Designing an antibody against a fungal WSC domain

A tyrosine on a strand of the target, the WSC domain of Arthroderma benhamiae protein ARB_07870, lies among the heavy-chain loops of our starting antibody Fv. All structures and effects on binding described here come from a prediction model, and none from a laboratory test.

Target sequence: GYNYTGCYSDSPSNRTLSGSFTYNEKMTVELCASFCNGTKYFGVEYFSECYCGANMFPGSTIQPESDCGFFFSANKTQHCGGSNRINIYTKL

Starting design: VH: QVQLVQSGAEVKKPGASVKVSCKAFGYTSTHYAIHWVRQAPGQGLEWVGWIVMGRDRTKYAQKFQGRVTMTRDTSISTAYMELSRLRSDDTAVYYCARLILIEEGLSYFVWGQGTMVTVSS VL: DIQMTQSPSSVSASVGDRVTIACRASQDVFDFLNWYQQRPGKAPQLLIYAADNLESGVPSRFSGSGSGTDFTLTINSLQPEDFATYYCQQDFTGSLTFGGGTKLEIK

Backbone model:
């Protein structure tokens, strides 16, 4: 499984996780975990985005959890980062 | 009820480009993806790519990478697909499609009416 | 790159027959599998979503089953209007990957 690590800065020019990426309107934390299965990190952002990566961009910094207040379009009970903010999960 | 209305049929010469539009109508959020799917005469359905309207993010099928560009104008709820360096095997009906979420995780796709693009010398 | 393999590619059947169409995904797609009907000259129409849920207005003679990598569409008591091409389609990866289609011909 994966554990929640935190809310991190993100941007198109400085992606925190630069491996696989997808958009899925049915996205959830669980779907992203399944999509990224086998990578060290996954991250969710902006209602429906899922990023995978073996490494985090060193310039990404932890941010207040209040910056990651978006919910998934498909699951209004789960946070999904924010504008230029990504919720990061780390493989156990 | 969400509807997708596409631009009219196009006839193009090999080597030209075509730009197809897809306008969304109906009450909806501002953040959604428009998928493009094509079907050559007598053939199956082939995904071309998607564009996220609220984010201007795109993903293209590998086959079309380098020849397709998807753009959008969110002020008129319209997505565009441009395919360049056309060849005869690009002749197809091009559809746009959008996923609609229903409460409790249920969903369905809404399809545009299709745009016939004919590439002939 | 997920592949969706559909079989058979075509089938001939009589009105009243039971028809079964198979779809295999190259990786686990869980229940993110849809079935479409396409009549000649028309856009595809959704029949089954999330593997086994009938879309509103679809006759109960259609049913879907399966999960993971192996899925089946069944048409019980085939009717003349069922004369069409059927596609499976995954939406787990965010891309829409279709099977090659099964053309149902009624004799």
């Amino acid at each position: 499984g994966y554990n929640y690590t935190g809310c991190y800065s993100d941007s198109p020019s400085n992606r925190t996780l630069s491996g696989s990426f997808t958009y899925n309107e049915k996205m959830t934390v669980e779907l992203c975990a399944s999509f990224c299965n086998g990578t060290k990190y996954f991250g969710v952002e902006y209602f429906s985005e899922c990023y995978c990566g073996a490494n985090m961009f060193p310039g990404s910094t932890i941010q207040p959890e209040s910056d990651c207040g978006f919910f998934f379009s498909a699951n209004k009970t789960q946070h999904c980062g924010g504008s230029n903010r990504i919720n990061i999960y780390t493989k156990l | 009820q969400v509807q997708l209305v596409q631009s009219g049929a196009e006839v193009k010469k090999p080597g030209a480009s075509v730009k197809v539009s897809c306008k969304a109508f109906g009450y909806t959020s501002t953040h959604y993806a428009i998928h493009w799917v094509r079907q050559a005469p007598g053939q199956g359905l082939e995904w071309v790519g998607w564009i996220v309207m609220g984010r201007d993010r795109t993903k293209y099928a590998q086959k079309f990478q380098g020849r397709v560009t998807m753009t959008r104008d969110t002020s008129i709820s319209t997505a565009y697909m441009e395919l360049s360096r056309l060849r005869s095997d690009d002749t197809a009906v091009y559809y746009c499609a959008r996923l609609i979420l229903i409460e409790e995780g249920l969903s369905y796709f809404v399809w545009g009416q299709g745009t016939m693009v004919t590439v002939s010398s | 790159d997920i592949q969706m393999t559909q079989s058979p590619s075509s089938v001939s059947a009589s009105v009243g027959d039971r028809v079964t169409i198979a779809c295999r995904a190259s990786q686990d797609v869980f229940d993110f599998l849809n079935w479409y009907q396409q009549r000649p000259g028309k856009a595809p129409q959704l029949l089954i979503y999330a593997a086994d849920n009938l879309e509103s207005g679809v006759p109960s003679r259609f049913s879907g089953s399966g999960s993971g990598t192996d899925f089946t569409l069944t048409i019980n008591s085939l009717q003349p209007e069922d004369f069409a091409t059927y596609y499976c389609q995954q939406d787990f990866t965010g891309s829409l990957t279709f099977g090659g289609g099964t053309k149902l011909e009624i004799k």

That tyrosine is Tyr23. Binder residues are marked VH or VL, and unmarked residues belong to the target. Numbering runs sequentially along each chain and follows no antibody scheme. Each mutant is made from, and compared with, the template, meaning the best design so far.

VH His31, in CDR-H1, rests against the target's Tyr23, Tyr46 and Phe47, while VL Thr93, in CDR-L3, makes a backbone hydrogen bond to Thr22. Is predicted binding tighter or looser after swapping VH histidine 31 to asparagine and VL threonine 93 to serine? Neither, really, so the template stays. The asparagine only grazes the rings, and the serine keeps the backbone bond. Histidine's packing appears dispensable.

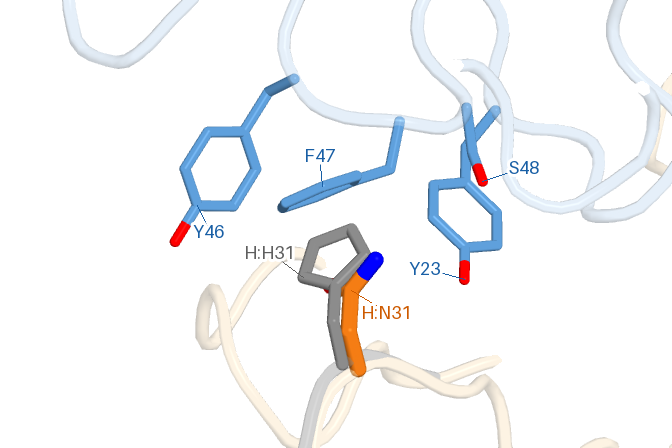
VH histidine 31 to asparagine beside Tyr23, Tyr46, Phe47 and Ser48, with the old side chain gray, the new one orange and target residues blue. Each close-up shows one of several predicted models, with close polar atoms joined by dashes; the text counts only contacts that most of the models share.

VL Gly94 lies just within reach of Thr22, Tyr23 and Asn24. Would changing VL glycine 94 to valine, along with the ring-contacting VH histidine 31 to lysine, hurt the binder's grip? Yes, predicted binding weakens greatly. The model cannot place this mutant reliably, so its contacts offer no explanation. Crowding by valine against the target is one possibility.

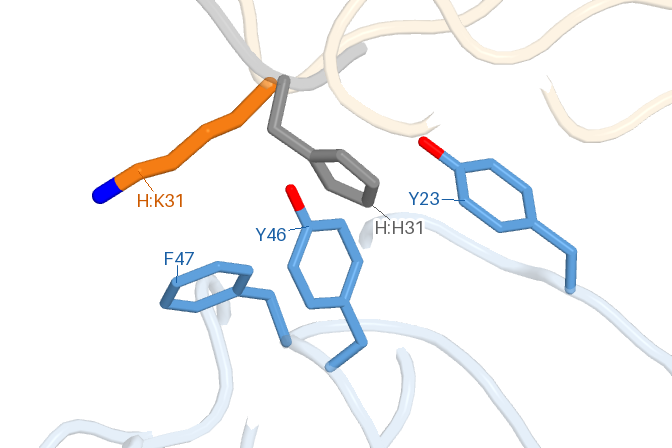
VH histidine 31 to lysine, with Tyr23, Tyr46 and Phe47.

VH Arg57, in CDR-H2, touches Phe21 and hydrogen-bonds to Tyr51, but sits near the positive Arg15. VH Ile102 has no lasting contact. What happens if we take VH arginine 57 to leucine and VH isoleucine 102 to valine, and repeat VH histidine 31 to asparagine and VL threonine 93 to serine? Predicted binding improves, and all four swaps enter the template. Leucine lies against Phe21 and Glu49, and VH Lys59 gains a hydrogen bond to the Phe21 backbone. Since the repeated pair was neutral, relief of charge repulsion is a plausible cause, though it is not isolated.

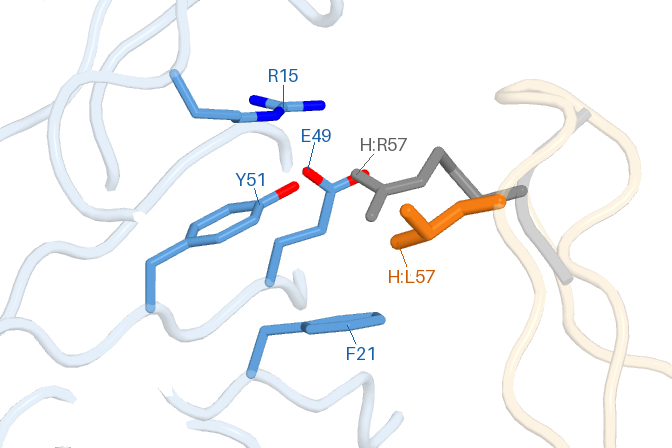
VH arginine 57 to leucine, with Arg15, Phe21, Glu49 and Tyr51.

VH Tyr32 brushes Tyr23 and Glu25, whereas VH Met53 and VH Gly105 hold no steady contact. Can you tell whether affinity improves with VH tyrosine 32 to serine, methionine 53 to arginine, glycine 105 to lysine and, beside Phe21, leucine 57 to arginine? No, predicted affinity drops sharply. The restored arginine forms a salt bridge with Glu49 but again approaches Arg15, and VH Ala33 loses its backbone bond to Glu25. Added positive charge and the missing tyrosine ring may both contribute.

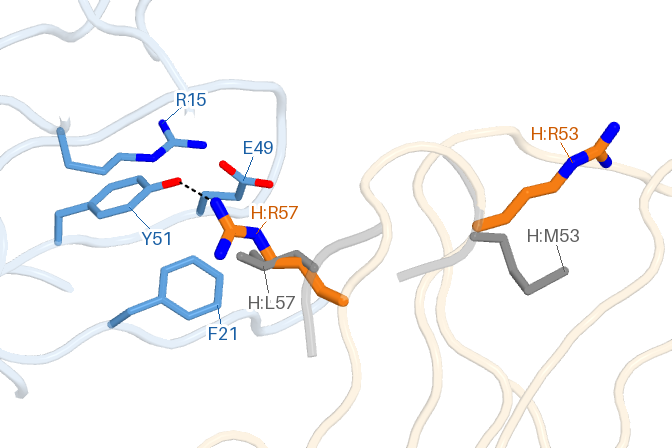
VH leucine 57 to arginine and methionine 53 to arginine, with Arg15, Phe21, Glu49 and Tyr51.

VH Asp56 has no regular partner on the target, and VH Ser107, in CDR-H3, only skims Lys26. If built, would a mutant with VH aspartate 56 to glycine and VH serine 107 to glycine beat the template? Most likely yes, by prediction, and it becomes the template. Neither glycine adds a contact, but VH Asn31 and VH Tyr32 gain backbone bonds to Tyr23, and the asparagine shifts from Tyr46 to Phe47. Glycine's backbone freedom may let the loops settle better.

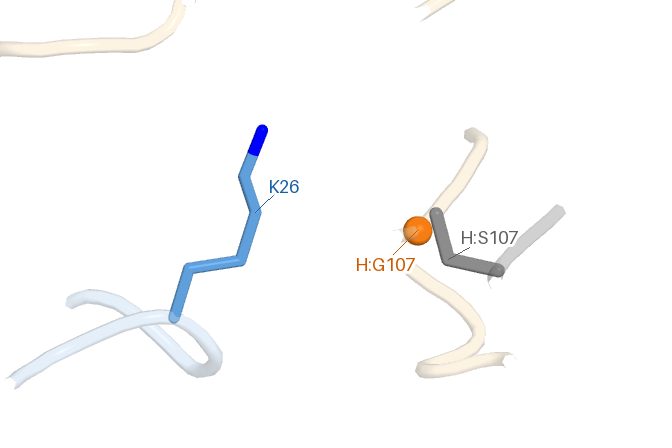
VH serine 107 to glycine, with Lys26.

VH Tyr32 now has its backbone bond to Tyr23, and VL Gly94 still only grazes that stretch. Does pairing VH tyrosine 32 to tryptophan with VL glycine 94 to serine help or harm? It harms predicted binding badly. Tryptophan keeps the bond. Serine hydrogen-bonds to Thr22 and presses on Tyr23, but VL Ser93 loses its bond to Thr22 and VH Leu57 leaves Phe21. The new contacts may come at the cost of better ones.

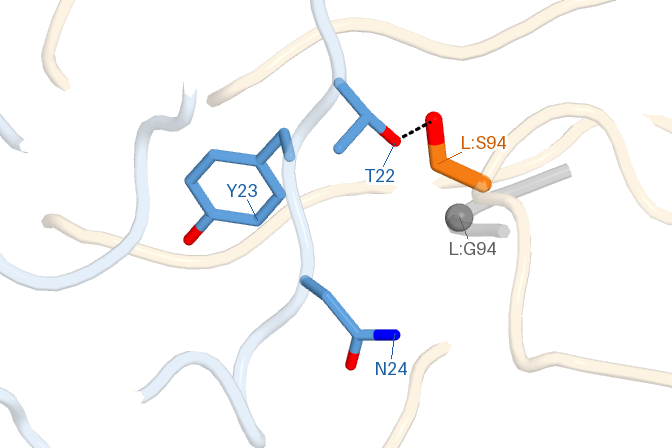
VL glycine 94 to serine, with Thr22, Tyr23 and Asn24.

VH Val52 leans on Tyr23, while VH Glu104 touches Ala74 and Asn75 and hydrogen-bonds to the Lys76 backbone. Tighter or looser after VH valine 52 to glycine and VH glutamate 104 to proline? Neither, in the model, and the template stays. Both positions lose nearly all their contact, while VH Trp50 and VH Lys59 close on Phe21, which may compensate.

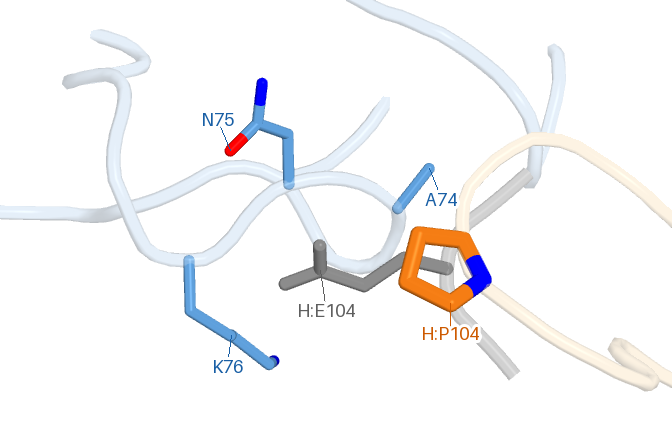
VH glutamate 104 to proline, with Ala74, Asn75 and Lys76.

VH Asn31 has a backbone bond to Tyr23 and touches Phe47, and VH Gly105 skirts Lys26 and Ala74. Would VH asparagine 31 to aspartate with VH glycine 105 to glutamate loosen the grip? No, binding is expected to hold steady, and neither swap is kept. Aspartate retains the backbone bond, which needs no particular side chain. Glutamate forms no salt bridge with Lys26, so its charge seems to go unused.

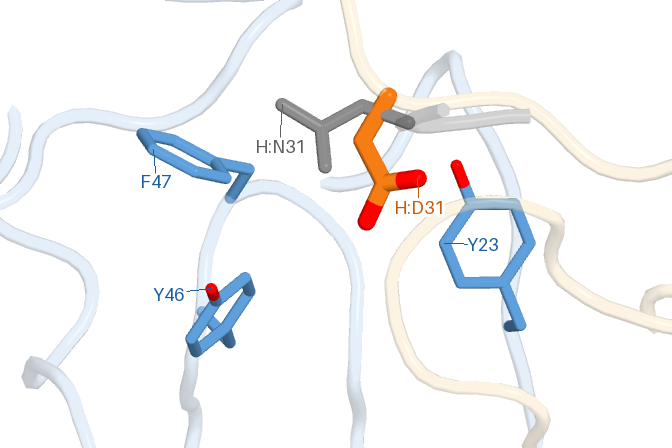
VH asparagine 31 to aspartate, with Tyr23, Tyr46 and Phe47.

VL Phe92 covers the helix residues Leu31, Ser34 and Phe35 and makes a backbone bond to Asn24, which VL Gly94 lightly touches. What happens with VL phenylalanine 92 to asparagine and VL glycine 94 to glutamine? Computed binding gets much weaker. The small, polar asparagine gives up the helix packing and the bond, although glutamine gains contacts with Tyr23 and Asn24. Uncovering the hydrophobic patch and filling the glycine's space could each be costly.

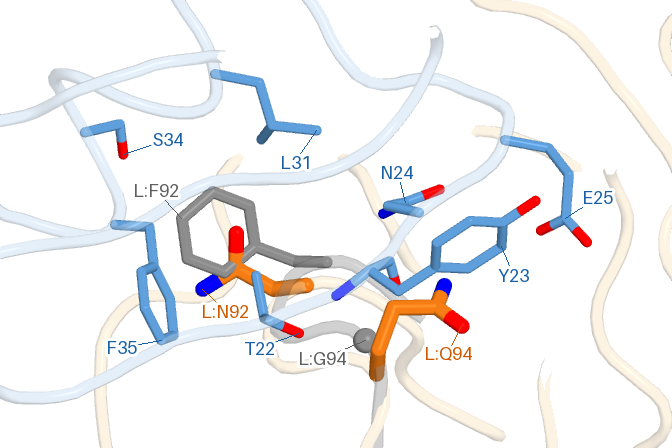
VL glycine 94 to glutamine and phenylalanine 92 to asparagine, with Thr22 through Glu25, Leu31, Ser34 and Phe35.

VH Leu99 lies along Glu25 and Lys26, VH Asn31 and VH Val52 meet Tyr23, and VL Ser93 bonds to Thr22. Could you say whether affinity improves with VH asparagine 31 to isoleucine, valine 52 to aspartate and leucine 99 to arginine, plus VL serine 93 to leucine? No, predicted affinity falls steeply. No trustworthy pose emerges, so we can only suspect the charges, one placed against the ring of Tyr23 and the other near the like-charged Lys26.

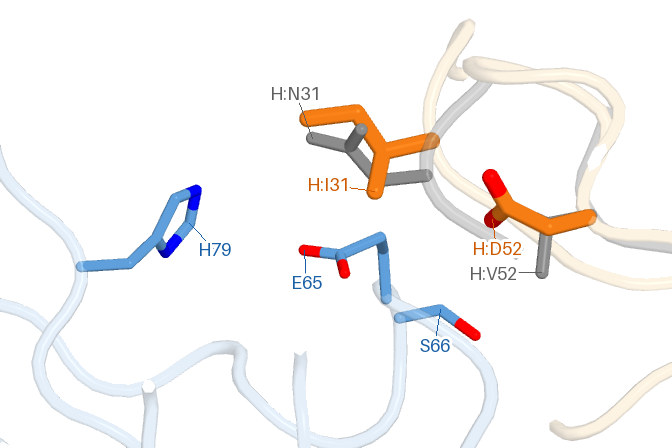
VH asparagine 31 to isoleucine and valine 52 to aspartate, with the old binder overlaid on the new pose near Glu65, Ser66 and His79.

VH Val52 still rests on Tyr23, and VL Ser95 makes no steady contact. Would a mutant with VH valine 52 to threonine and VL serine 95 to glutamate outbind the template? Most likely yes, the model says, and both swaps are carried forward. Threonine, shaped like valine but more polar, stays on Tyr23, while the glutamate finds no partner. VH Tyr32 gains packing with Glu25, and VH Lys59 with Phe21. Both gains also arose in a neutral mutant, so the contacts do not fully explain this result.

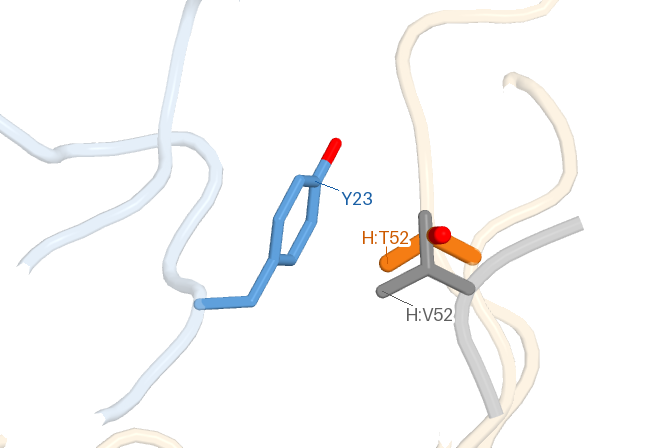
VH valine 52 to threonine, with Tyr23.

VH Glu104 holds the loop from Ala74 to Lys76, and VH Gly107 hardly reaches Lys26. Plainly, do VH glutamate 104 to tyrosine and VH glycine 107 to glutamate help or harm? Neither, by prediction, so the template stands. Tyrosine lets go of the loop, while the new glutamate forms a salt bridge with Lys26. Loss and gain may cancel, or both may be small.

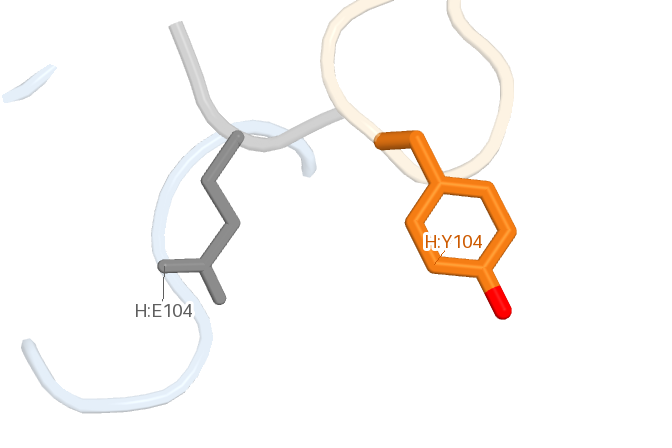
VH glutamate 104 to tyrosine, with the old binder overlaid on the new pose and no target residue near enough to draw.

VH Arg55, though near Arg15, forms salt bridges with Glu45 and Glu49 and lies against Tyr46. Tighter or looser after VH arginine 55 to isoleucine, together with the loop-holding VH glutamate 104 to leucine? Far looser, as modelled. Isoleucine keeps the Tyr46 contact but cannot pair with the acids, and leucine releases the loop. Other mutants lose that loop without harm, so the missing salt bridges are the likelier cause.

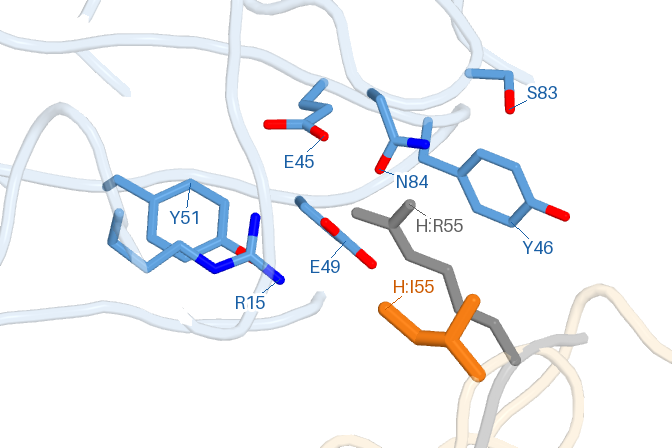
VH arginine 55 to isoleucine, with target residues including Arg15, Glu45, Tyr46 and Glu49.

VH Asn31 sits against Phe47, and VH Leu99 against Glu25 and Lys26. Would VH asparagine 31 to arginine with VH leucine 99 to valine hurt the grip? No, predicted binding holds about steady, and the template is unchanged. Arginine keeps the Phe47 contact despite nearing the positive Lys76, and the shorter valine retains Glu25. VH position 31 seems permissive, which casts suspicion on the VL valine that accompanied lysine there earlier.

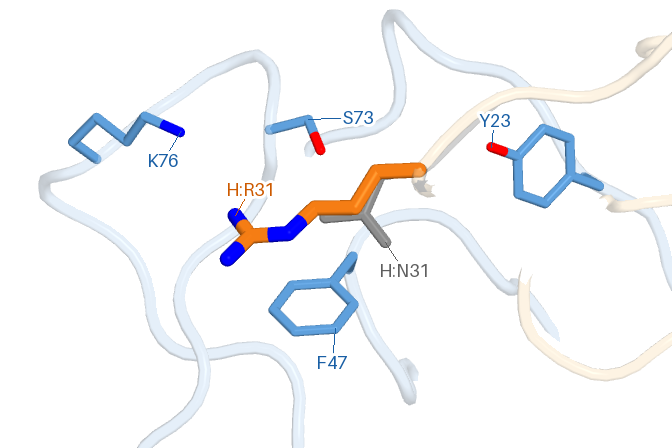
VH asparagine 31 to arginine, with Tyr23, Phe47, Ser73 and Lys76.

With VH Leu99 on Glu25 and Lys26, and VL Gly94 skimming Thr22 to Asn24, what happens if we choose VH leucine 99 to aspartate and VL glycine 94 to phenylalanine? Predicted binding gets far weaker. Aspartate makes only glancing contact and puts a negative charge near Glu25. Phenylalanine presses on Tyr23 and Asn24, and VH Tyr32 loses its bond to Tyr23. Either swap could be responsible.

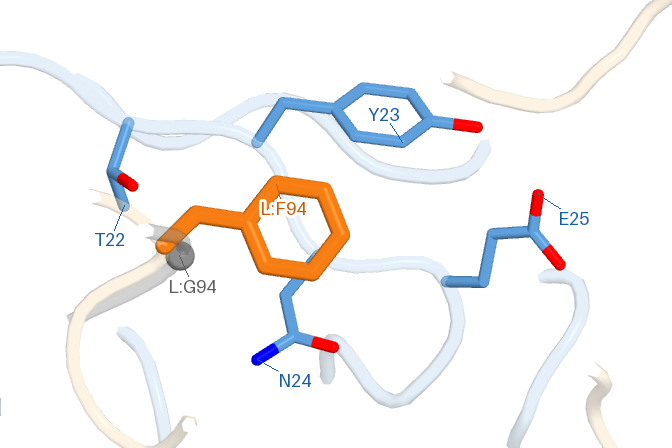
VL glycine 94 to phenylalanine, with Thr22, Tyr23, Asn24 and Glu25.

The best design carries VH Asn31, Thr52, Gly56, Leu57, Val102 and Gly107, with VL Ser93 and Glu95. It is predicted to bind far better than the start, and its interface is modelled with confidence.

Final design: VH: QVQLVQSGAEVKKPGASVKVSCKAFGYTSTNYAIHWVRQAPGQGLEWVGWITMGRGLTKYAQKFQGRVTMTRDTSISTAYMELSRLRSDDTAVYYCARLILVEEGLGYFVWGQGTMVTVSS VL: DIQMTQSPSSVSASVGDRVTIACRASQDVFDFLNWYQQRPGKAPQLLIYAADNLESGVPSRFSGSGSGTDFTLTINSLQPEDFATYYCQQDFSGELTFGGGTKLEIK

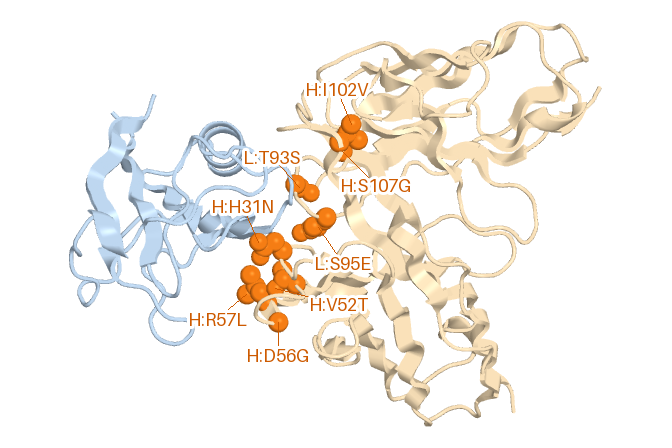
The final complex, with the target pale blue, the binder pale orange and side chains that differ from the start as orange spheres.

The predictions favor a binder that surrounds Tyr23 with VH Ala33, Trp50 and Thr52, and secures Thr22 through Glu25 with backbone hydrogen bonds. Around that core, they favor arginine at VH 55 for Glu45 and Glu49, uncharged leucine at VH 57 for Phe21, an aliphatic side chain at VH 99, and an aromatic ring at VL 92 for the helix. VL Asp91, never varied, pairs with Lys26. VH positions 31 and 104 allow more variety, and glycines at VH 56 and 107 accompany a gain.

They disfavor charge at VH 99, arginine at VH 57 near Arg15, and replacing VL Gly94, since every mutant with a side chain there fares far worse, even when it adds contacts. Because the swaps always come in groups, each of these preferences remains an inference.